Designing an antibody Fv against a bacterial RNA-binding protein

A lysine on a helix of the target, an RNA-binding protein from the Terrabacteria group, meets both chains of the starting antibody: VL pairs with its charge, while VH hydrogen-bonds to its backbone.

Target sequence: MIKLEIDTPYITLQQALKLSGIIGSGGSAKAILQQNLVLVNDIPEQRRGRKLIPGDQVIVFDETLLIEKSNHEH

Starting design: VH: QVQLQESGPGLVKPSETLSLTCTVSGGSISSYQWSWIRQPPGKGLEWIGYITVAGKTDYNPSLKSRVTISVDTAKNQFSLNLNSVTAADTAVYYCARINLRFSDDGGAELVFGVWGQGTPVTVSS VL: DIVMTQSPLSLPVTPGEPASMSCRSSQSLLDGDGYINFDWYLQKPGQSPQLLIYLASNRASGVSDRFSGSGSGTNFTLKISRVEAEDVGVYYCMQGVQAPYTFGPGTKVDIK

Structure prediction before any mutation:
């Protein structure tokens, strides 16, 4: 389980895959998405631009990404 | 603010292993990717490698046979080991946090967004 | 490896005047999604490098709007509209599109 903390309203699926290291910096999410290798909330997702909000879950290979809101306290 | 601080020996003998640690304060190590970069005296910057949130590593091919980067989440630290050092490994060593940055048109890039102050290492017999 | 070259290597400047420097890459810096993975870093004297420009033209947080980056393909430019004494240092370009990630040799900016 990899927790991705975001301080924006969302990040895209390709951004989450880059941030987690599932794909490299200059890499493309397109190849793995087109092969139905990625699930968003248990549903195959092929759109690299799919918006992910806090609470969304991404499953790719043997990894699970959980999108969380950055905890900002006084 | 997140702050990074390198630590380790400033002098290492040839053929020995250089071991450096980067201590992260003001933020969690578990949510980012982390890199080592070095700068020989009077010269430019050379990327050494990075470690991902998933624990996967990628190294400069010029160093790959000798380098290991690892993370200790309990201590909020990540480390560099460089085996079999020579005088060519004399440099200032920087640790850096890899940050994601966006453009308005949907672009995204990983950058070295936060750097440690650097620690000089001399390899000398 | 992608080779990054910079011109000029030394750039003497006068405070209040504009300055410009360039960087070339040996191949395209487009990532797999069509975005330019090209950055500028500034290393002030005695300090560690800091991010200045990312994605070729986007200023990092806290960077003065006197700095502007442009370029595409393999040819990139950094401009300072009005040089200040605090701008002294070495400016490094960097490609982040493929490993090994590589820096240019630097443009050293000094006050005349």
């Amino acid at each position: 389980m990899i927790k991705l903390e975001i301080d924006t309203p969302y990040i895209t699926l390709q951004q989450a895959l880059k941030l987690s290291g599932i794909i490299g910096s200059g890499g493309s999410a397109k190849a793995i998405l087109q092969q139905n290798l990625v699930l968003v909330n248990d549903i195959p997702e092929q759109r690299r631009g799919r918006k992910l909000i806090p609470g969304d879950q991404v499953i790719v290979f043997d990894e699970t990404l959980l999108i969380e809101k950055s905890n900002h306290e006084h | 603010q997140v702050q990074l601080q390198e630590s380790g020996p400033g002098l290492v003998k040839p053929s020995e292993t250089l071991s450096l640690t980067c201590t992260v304060s003001g933020g969690s190590i578990s949510s980012y990717q982390w890199s080592w970069i070095r700068q020989p005296p009077g010269k430019g910057l050379e990327w050494i490698g990075y470690i991902t949130v998933a624990g996967k590593t990628d190294y400069n091919p010029s160093l790959k046979s000798r380098v290991t980067i690892s993370v200790d989440t309990a201590k909020n630290q990540f480390s560099l080991n460089l085996n079999s050092v020579t005088a060519a490994d004399t440099a200032v060593y920087y640790c850096a946090r890899i940050n994601l940055r966006f453009s308005d048109d949907g672009g995204a890039e990983l950058v070295f967004g936060v750097w440690g102050q650097g620690t000089p290492v001399t390899v000398s017999s | 490896d992608i080779v990054m070259t910079q011109s000029p290597l030394s750039l003497p400047v006068t405070p209040g005047e504009p300055a410009s420097m360039s960087c070339r890459s040996s191949q395209s810096l487009l990532d797999g999604d069509g975005y330019i993975n090209f950055d500028w870093y500034l290393q002030k004297p005695g300090q560690s490098p800091q991010l200045l420009i990312y994605l070729a033209s986007n200023r990092a947080s806290g960077v003065s709007d006197r700095f502007s980056g442009s370029g595409s393909g393999t040819n990139f430019t950094l401009k300072i509209s009005r040089v200040e004494a605090e701008d002294v240092g070495v400016y490094y370009c960097m490609q982040g599109v493929q490993a090994p990630y590589t820096f240019g040799p630097g443009t050293k900016v000094d006050i005349k």

That lysine is K18. Binder residues carry the prefix VH or VL, and residues without a prefix belong to the target. Numbering runs sequentially along each chain and follows no antibody scheme. Around K18, CDR-H3 rests on I11, Q15, L19 and S25, CDR-H2 covers I2, S20 and G21, and CDR-L1 reaches G26, S28 and R48.

All structures and binding effects here are computed predictions, not measurements. Each mutant is made from, and compared with, the best design so far, called the baseline.

Problem: With VH A108->S, is predicted binding to the target tightened or loosened?

Solution: Tightened, by the look of the model. The alanine, in CDR-H3, only grazes Q15 and K18. Serine hydrogen-bonds to K18 through both its backbone and its side chain. A hydroxyl adds little bulk and offers lysine a polar partner, which probably explains the gain. VH S108 joins the baseline.

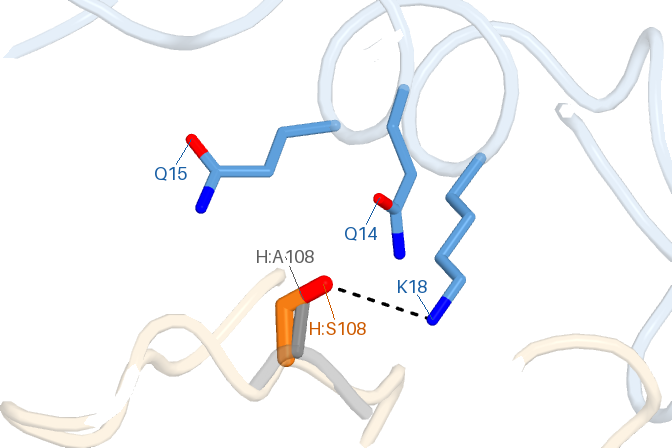
VH A108->S beside target Q14, Q15 and K18, with the old side chain gray, the new one orange and target residues blue. The close-ups each come from a single predicted structure, whose polar contacts are dashed; the text counts only contacts that most of the models share.

Problem: Would you expect VH S108->W to help this binder engage the target?

Solution: No, it is predicted to hinder engagement severely. Where serine hydrogen-bonds to K18, the tryptophan mutant cannot be placed reliably on the target at all. Since alanine and serine both fit, the space beside the helix is probably too small for an indole ring. Serine stays.

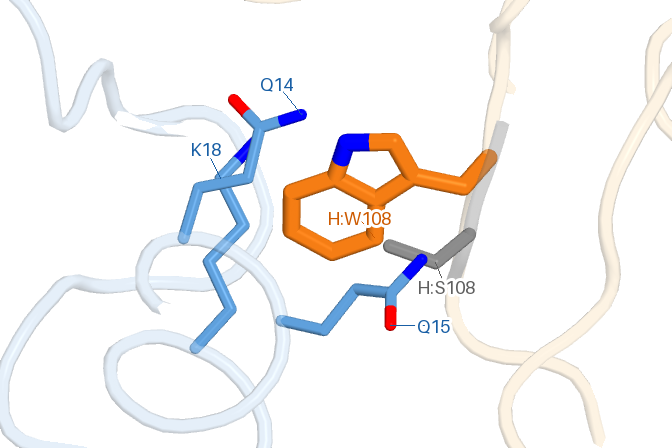
VH S108->W with target Q14, Q15 and K18.

Problem: Is the VH Q33->L mutant predicted to bind the target more tightly than the baseline?

Solution: No; predicted binding is far weaker. This CDR-H1 glutamine hydrogen-bonds to the backbone of K18 and L19, near the end of the helix. Leucine is similar in size, but its side chain cannot form such bonds, a likely reason why the mutant yields no trustworthy complex. Glutamine is kept.

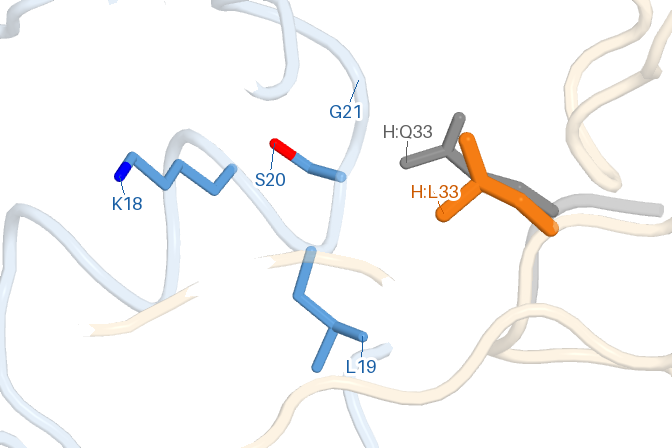
VH Q33->L with target K18, L19, S20 and G21.

Problem: What verdict describes the predicted binding consequence of VH Y32->N?

Solution: None. Neither tyrosine nor asparagine at this CDR-H1 position keeps a consistent contact with the target in these models, so there seems little to lose or gain. The baseline retains tyrosine.

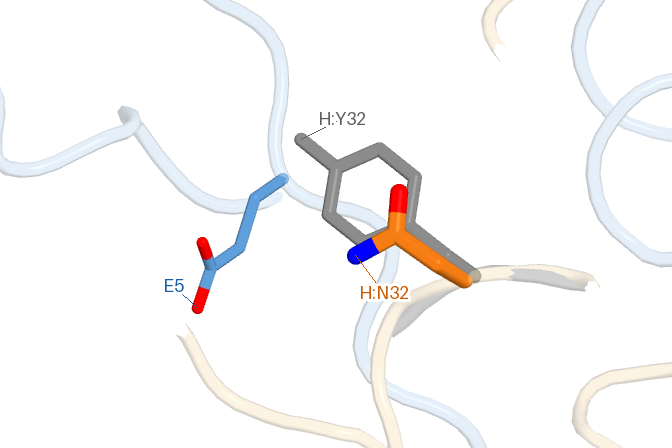
VH Y32->N with target E5.

Problem: Does VL D31->R tighten or loosen modelled binding?

Solution: It loosens modelled binding greatly. The CDR-L1 aspartate forms a salt bridge with K18 and lies against G26, whereas the arginine mutant has no dependable docked structure. A longer, positive side chain facing lysine plausibly turns attraction into repulsion and crowds the site. The substitution is dropped.

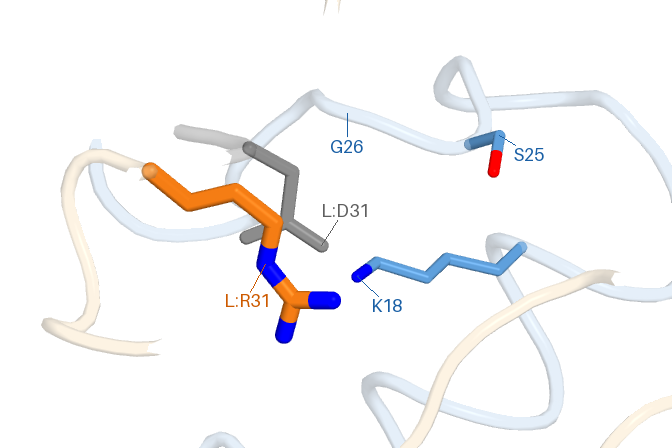
VL D31->R with target K18, S25 and G26.

Problem: Should VH L110->R help the binder engage its target?

Solution: No, it is expected to hinder engagement. In the baseline, this CDR-H3 leucine only brushes K18, yet with arginine the binder's placement becomes uncertain. Losing so light a contact hardly explains that, but bringing a positive charge close to K18 might. Leucine remains.

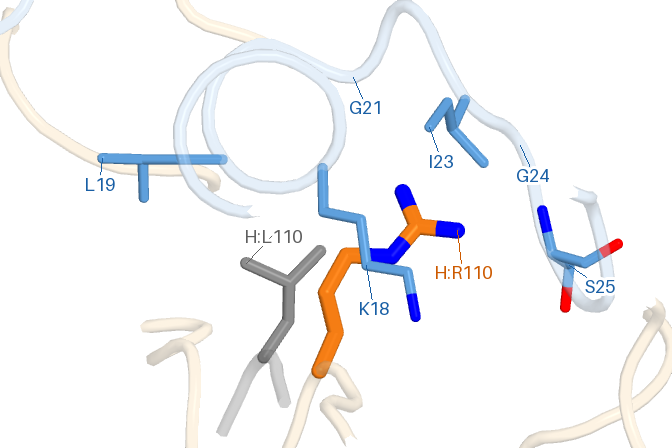
VH L110->R with target K18, L19, G21 and S25.

Problem: In the prediction, does the VL V97->T mutant bind more tightly than the baseline?

Solution: No, computed binding is essentially unchanged. Valine and threonine have similar branched shapes, and either just skims G26 from CDR-L3. A backbone hydrogen bond between VL G32 and G26 disappears at no evident cost. The baseline keeps valine.

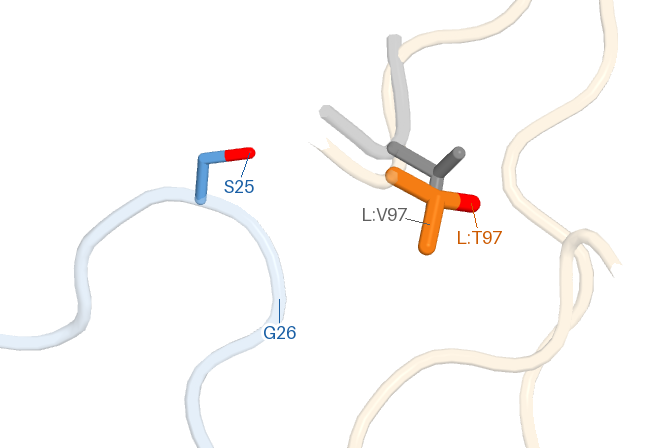
VL V97->T with target S25 and G26.

Problem: What is the expected effect of VL D33->H on binding?

Solution: None. This CDR-L1 aspartate forms a salt bridge with R48, hydrogen-bonds to S28 and the backbone of A29, and sits against S28 and R48. Histidine gives up the salt bridge and the A29 bond, keeps the rest, and adds packing and a hydrogen bond with Q14. Elsewhere, the VL G96 backbone loses its bond to S25. Gains and losses appear to cancel, and aspartate stays.

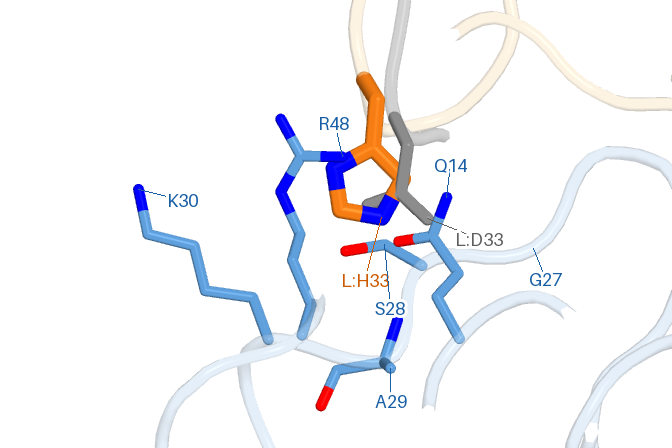
VL D33->H with target Q14, S28, A29 and R48.

Problem: With VL D33->W, is computed binding tightened or loosened?

Solution: Loosened, according to the model. Tryptophan spreads over Q14, S28, A29, K30 and R48 and hydrogen-bonds to Q14, but forfeits the R48 salt bridge and the bonds to S28 and A29. Histidine preserves the S28 bond and breaks even, which suggests that this polar patch values hydrogen bonding and modest size above broad coverage. The baseline is unchanged.

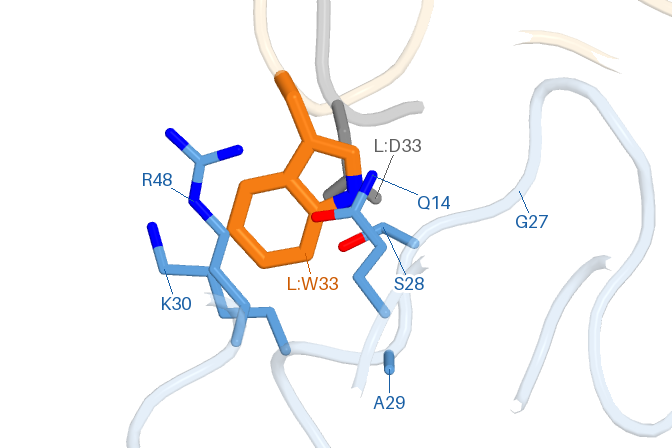
VL D33->W with target Q14, S28, A29, K30 and R48.

Problem: Would you expect VH S31->W to improve engagement with the target?

Solution: No, the prediction is poorer engagement. The CDR-H1 serine hydrogen-bonds to the backbone of K3, in a target strand, and touches E5. Tryptophan leans on K3 and E5 without that bond. Although a salt bridge appears elsewhere, between VH R97 and E73, the new contacts seemingly fail to make up for the lost bond to the strand. Serine is retained.

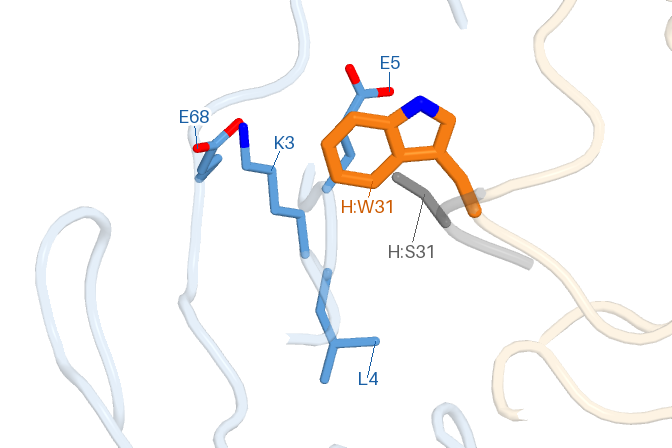
VH S31->W with target K3, L4 and E5.

Problem: Is the VL Y101->D mutant expected to hold the target more tightly than the baseline?

Solution: No; modelled binding is weaker. The CDR-L3 tyrosine makes only glancing contact with S25, and aspartate has no lasting contact with the target. So small a difference does not explain the result, though the ring may help support neighboring binder loops. Tyrosine stays.

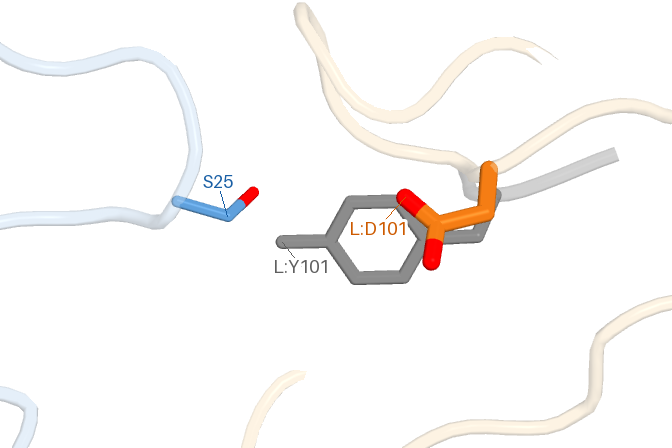
VL Y101->D with target S25.

Problem: Which verdict sums up the computed binding consequence of VH Q33->Y?

Solution: Decline. The predicted loss is large, and no reliable arrangement replaces the one in which glutamine bonds to the backbone of K18 and L19. Tyrosine can hydrogen-bond, but its hydroxyl sits at the tip of a rigid ring. Together with the leucine mutant, this suggests that the position needs both polarity and suitable shape, so glutamine remains.

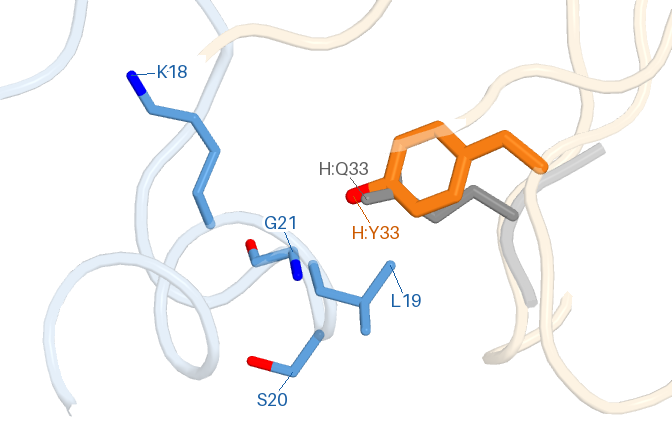
VH Q33->Y with target K18, L19, S20 and G21.

Problem: With VH A54->F, is predicted binding tightened or loosened?

Solution: Tightened greatly, in the model. From CDR-H2, alanine reaches only I2. Phenylalanine nestles against I2, S20, I22, E63 and L65, and burying its ring among the isoleucine and leucine side chains probably drives the gain. Nearby, VH Q33 now rests on S20 and VH V53 forms a backbone-to-backbone hydrogen bond with it, while across the interface VL D33 loses its packing against S28. VH F54 joins VH S108 in the baseline.

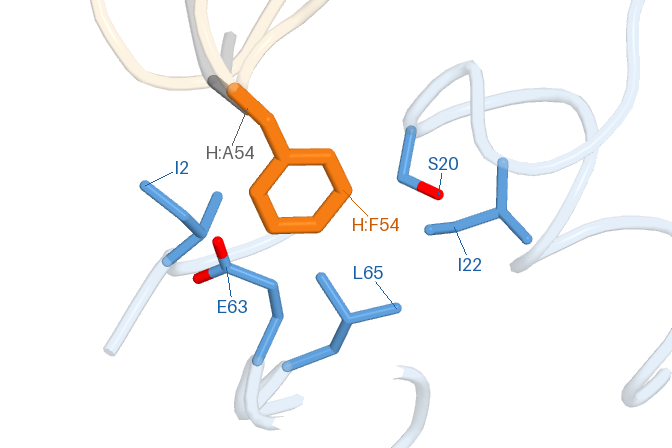
VH A54->F with target I2, S20, I22, E63 and L65.

Problem: Would you expect VH F102->I to help the binder engage the target?

Solution: Yes, it is predicted to help. Both side chains lie against Q15 from CDR-H3, and VH L100 loses its packing on L19, so the contacts do not account for the improvement. Perhaps the smaller side chain sits more comfortably against the helix. VH I102 is carried forward.

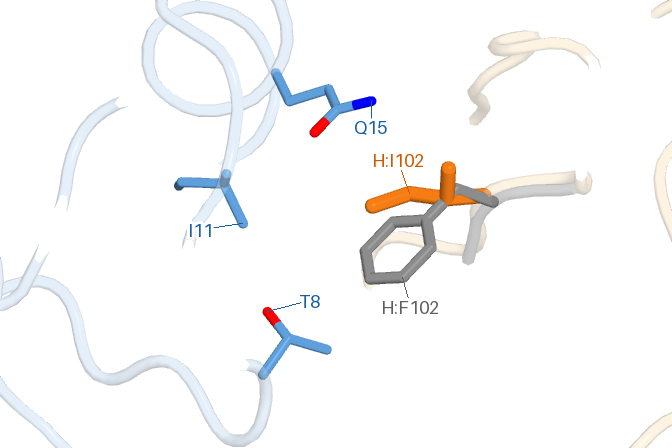
VH F102->I with target T8, I11 and Q15.

Problem: Does the VL N37->L mutant bind more tightly than the baseline in the model?

Solution: Yes, its predicted binding is tighter. The CDR-L1 asparagine hydrogen-bonds to S25, whereas leucine merely brushes S25 and G26. The salt bridge from VL D31 to K18 and the backbone bond from VL G32 to G26 also vanish. These losses leave the gain unexplained, and they hint that the earlier VL D31->R result reflects arginine's charge or bulk more than a missing salt bridge. VL L37 enters the baseline.

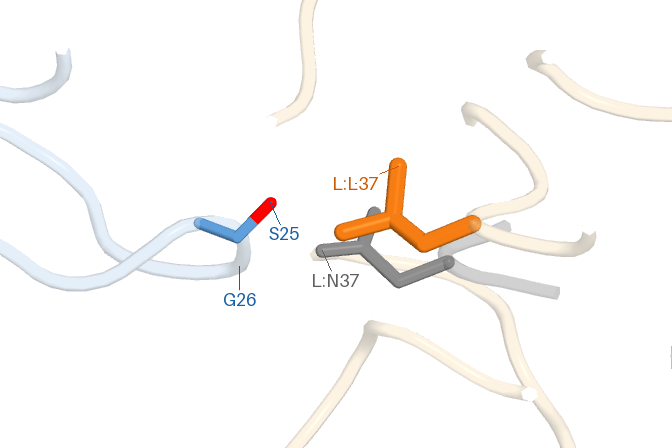
VL N37->L with target S25 and G26.

The best design overall combines VH A54->F, VH F102->I, VH A108->S and VL N37->L. It is predicted to bind far better than the starting design, and its interface is modelled with confidence.

Final design: VH: QVQLQESGPGLVKPSETLSLTCTVSGGSISSYQWSWIRQPPGKGLEWIGYITVFGKTDYNPSLKSRVTISVDTAKNQFSLNLNSVTAADTAVYYCARINLRISDDGGSELVFGVWGQGTPVTVSS VL: DIVMTQSPLSLPVTPGEPASMSCRSSQSLLDGDGYILFDWYLQKPGQSPQLLIYLASNRASGVSDRFSGSGSGTNFTLKISRVEAEDVGVYYCMQGVQAPYTFGPGTKVDIK

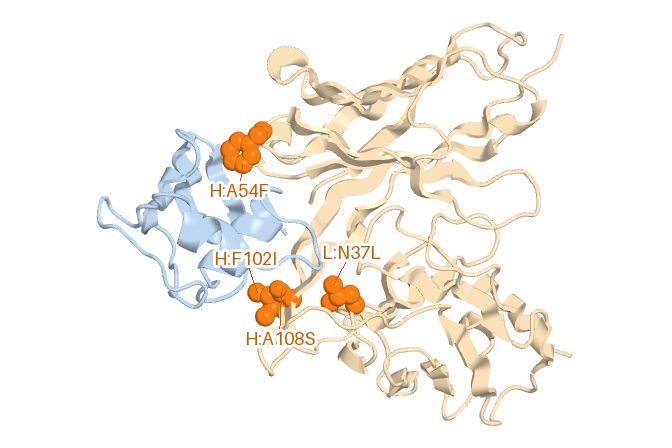
The whole final complex, with the target pale blue, the binder pale orange and side chains that differ from the start as orange spheres.

Against this target, the predictions favor well-fitted polar groups around the helix: glutamine at VH 33 for the backbone of K18 and L19, and a small hydrogen-bonding residue, serine, at VH 108 for K18. They favor an aromatic ring at VH 54, beside VH V53, to cover the patch formed by I2, I22 and L65. Aliphatic side chains suit VH 102 against Q15, VH 110 against K18 and S25, and VL 37 near S25 and G26, although the reasons are less clear. Further out, they favor serine at VH 31 for the K3 backbone, aspartate at VL 31, and either aspartate or histidine at VL 33 near Q14 and R48.

The predictions argue against arginine near K18, leucine or tyrosine at VH 33, aspartate in place of VL Y101, and tryptophan where a small polar side chain already makes hydrogen bonds. A large ring is rewarded at the target's hydrophobic patch, while its polar surfaces appear to prefer compact partners.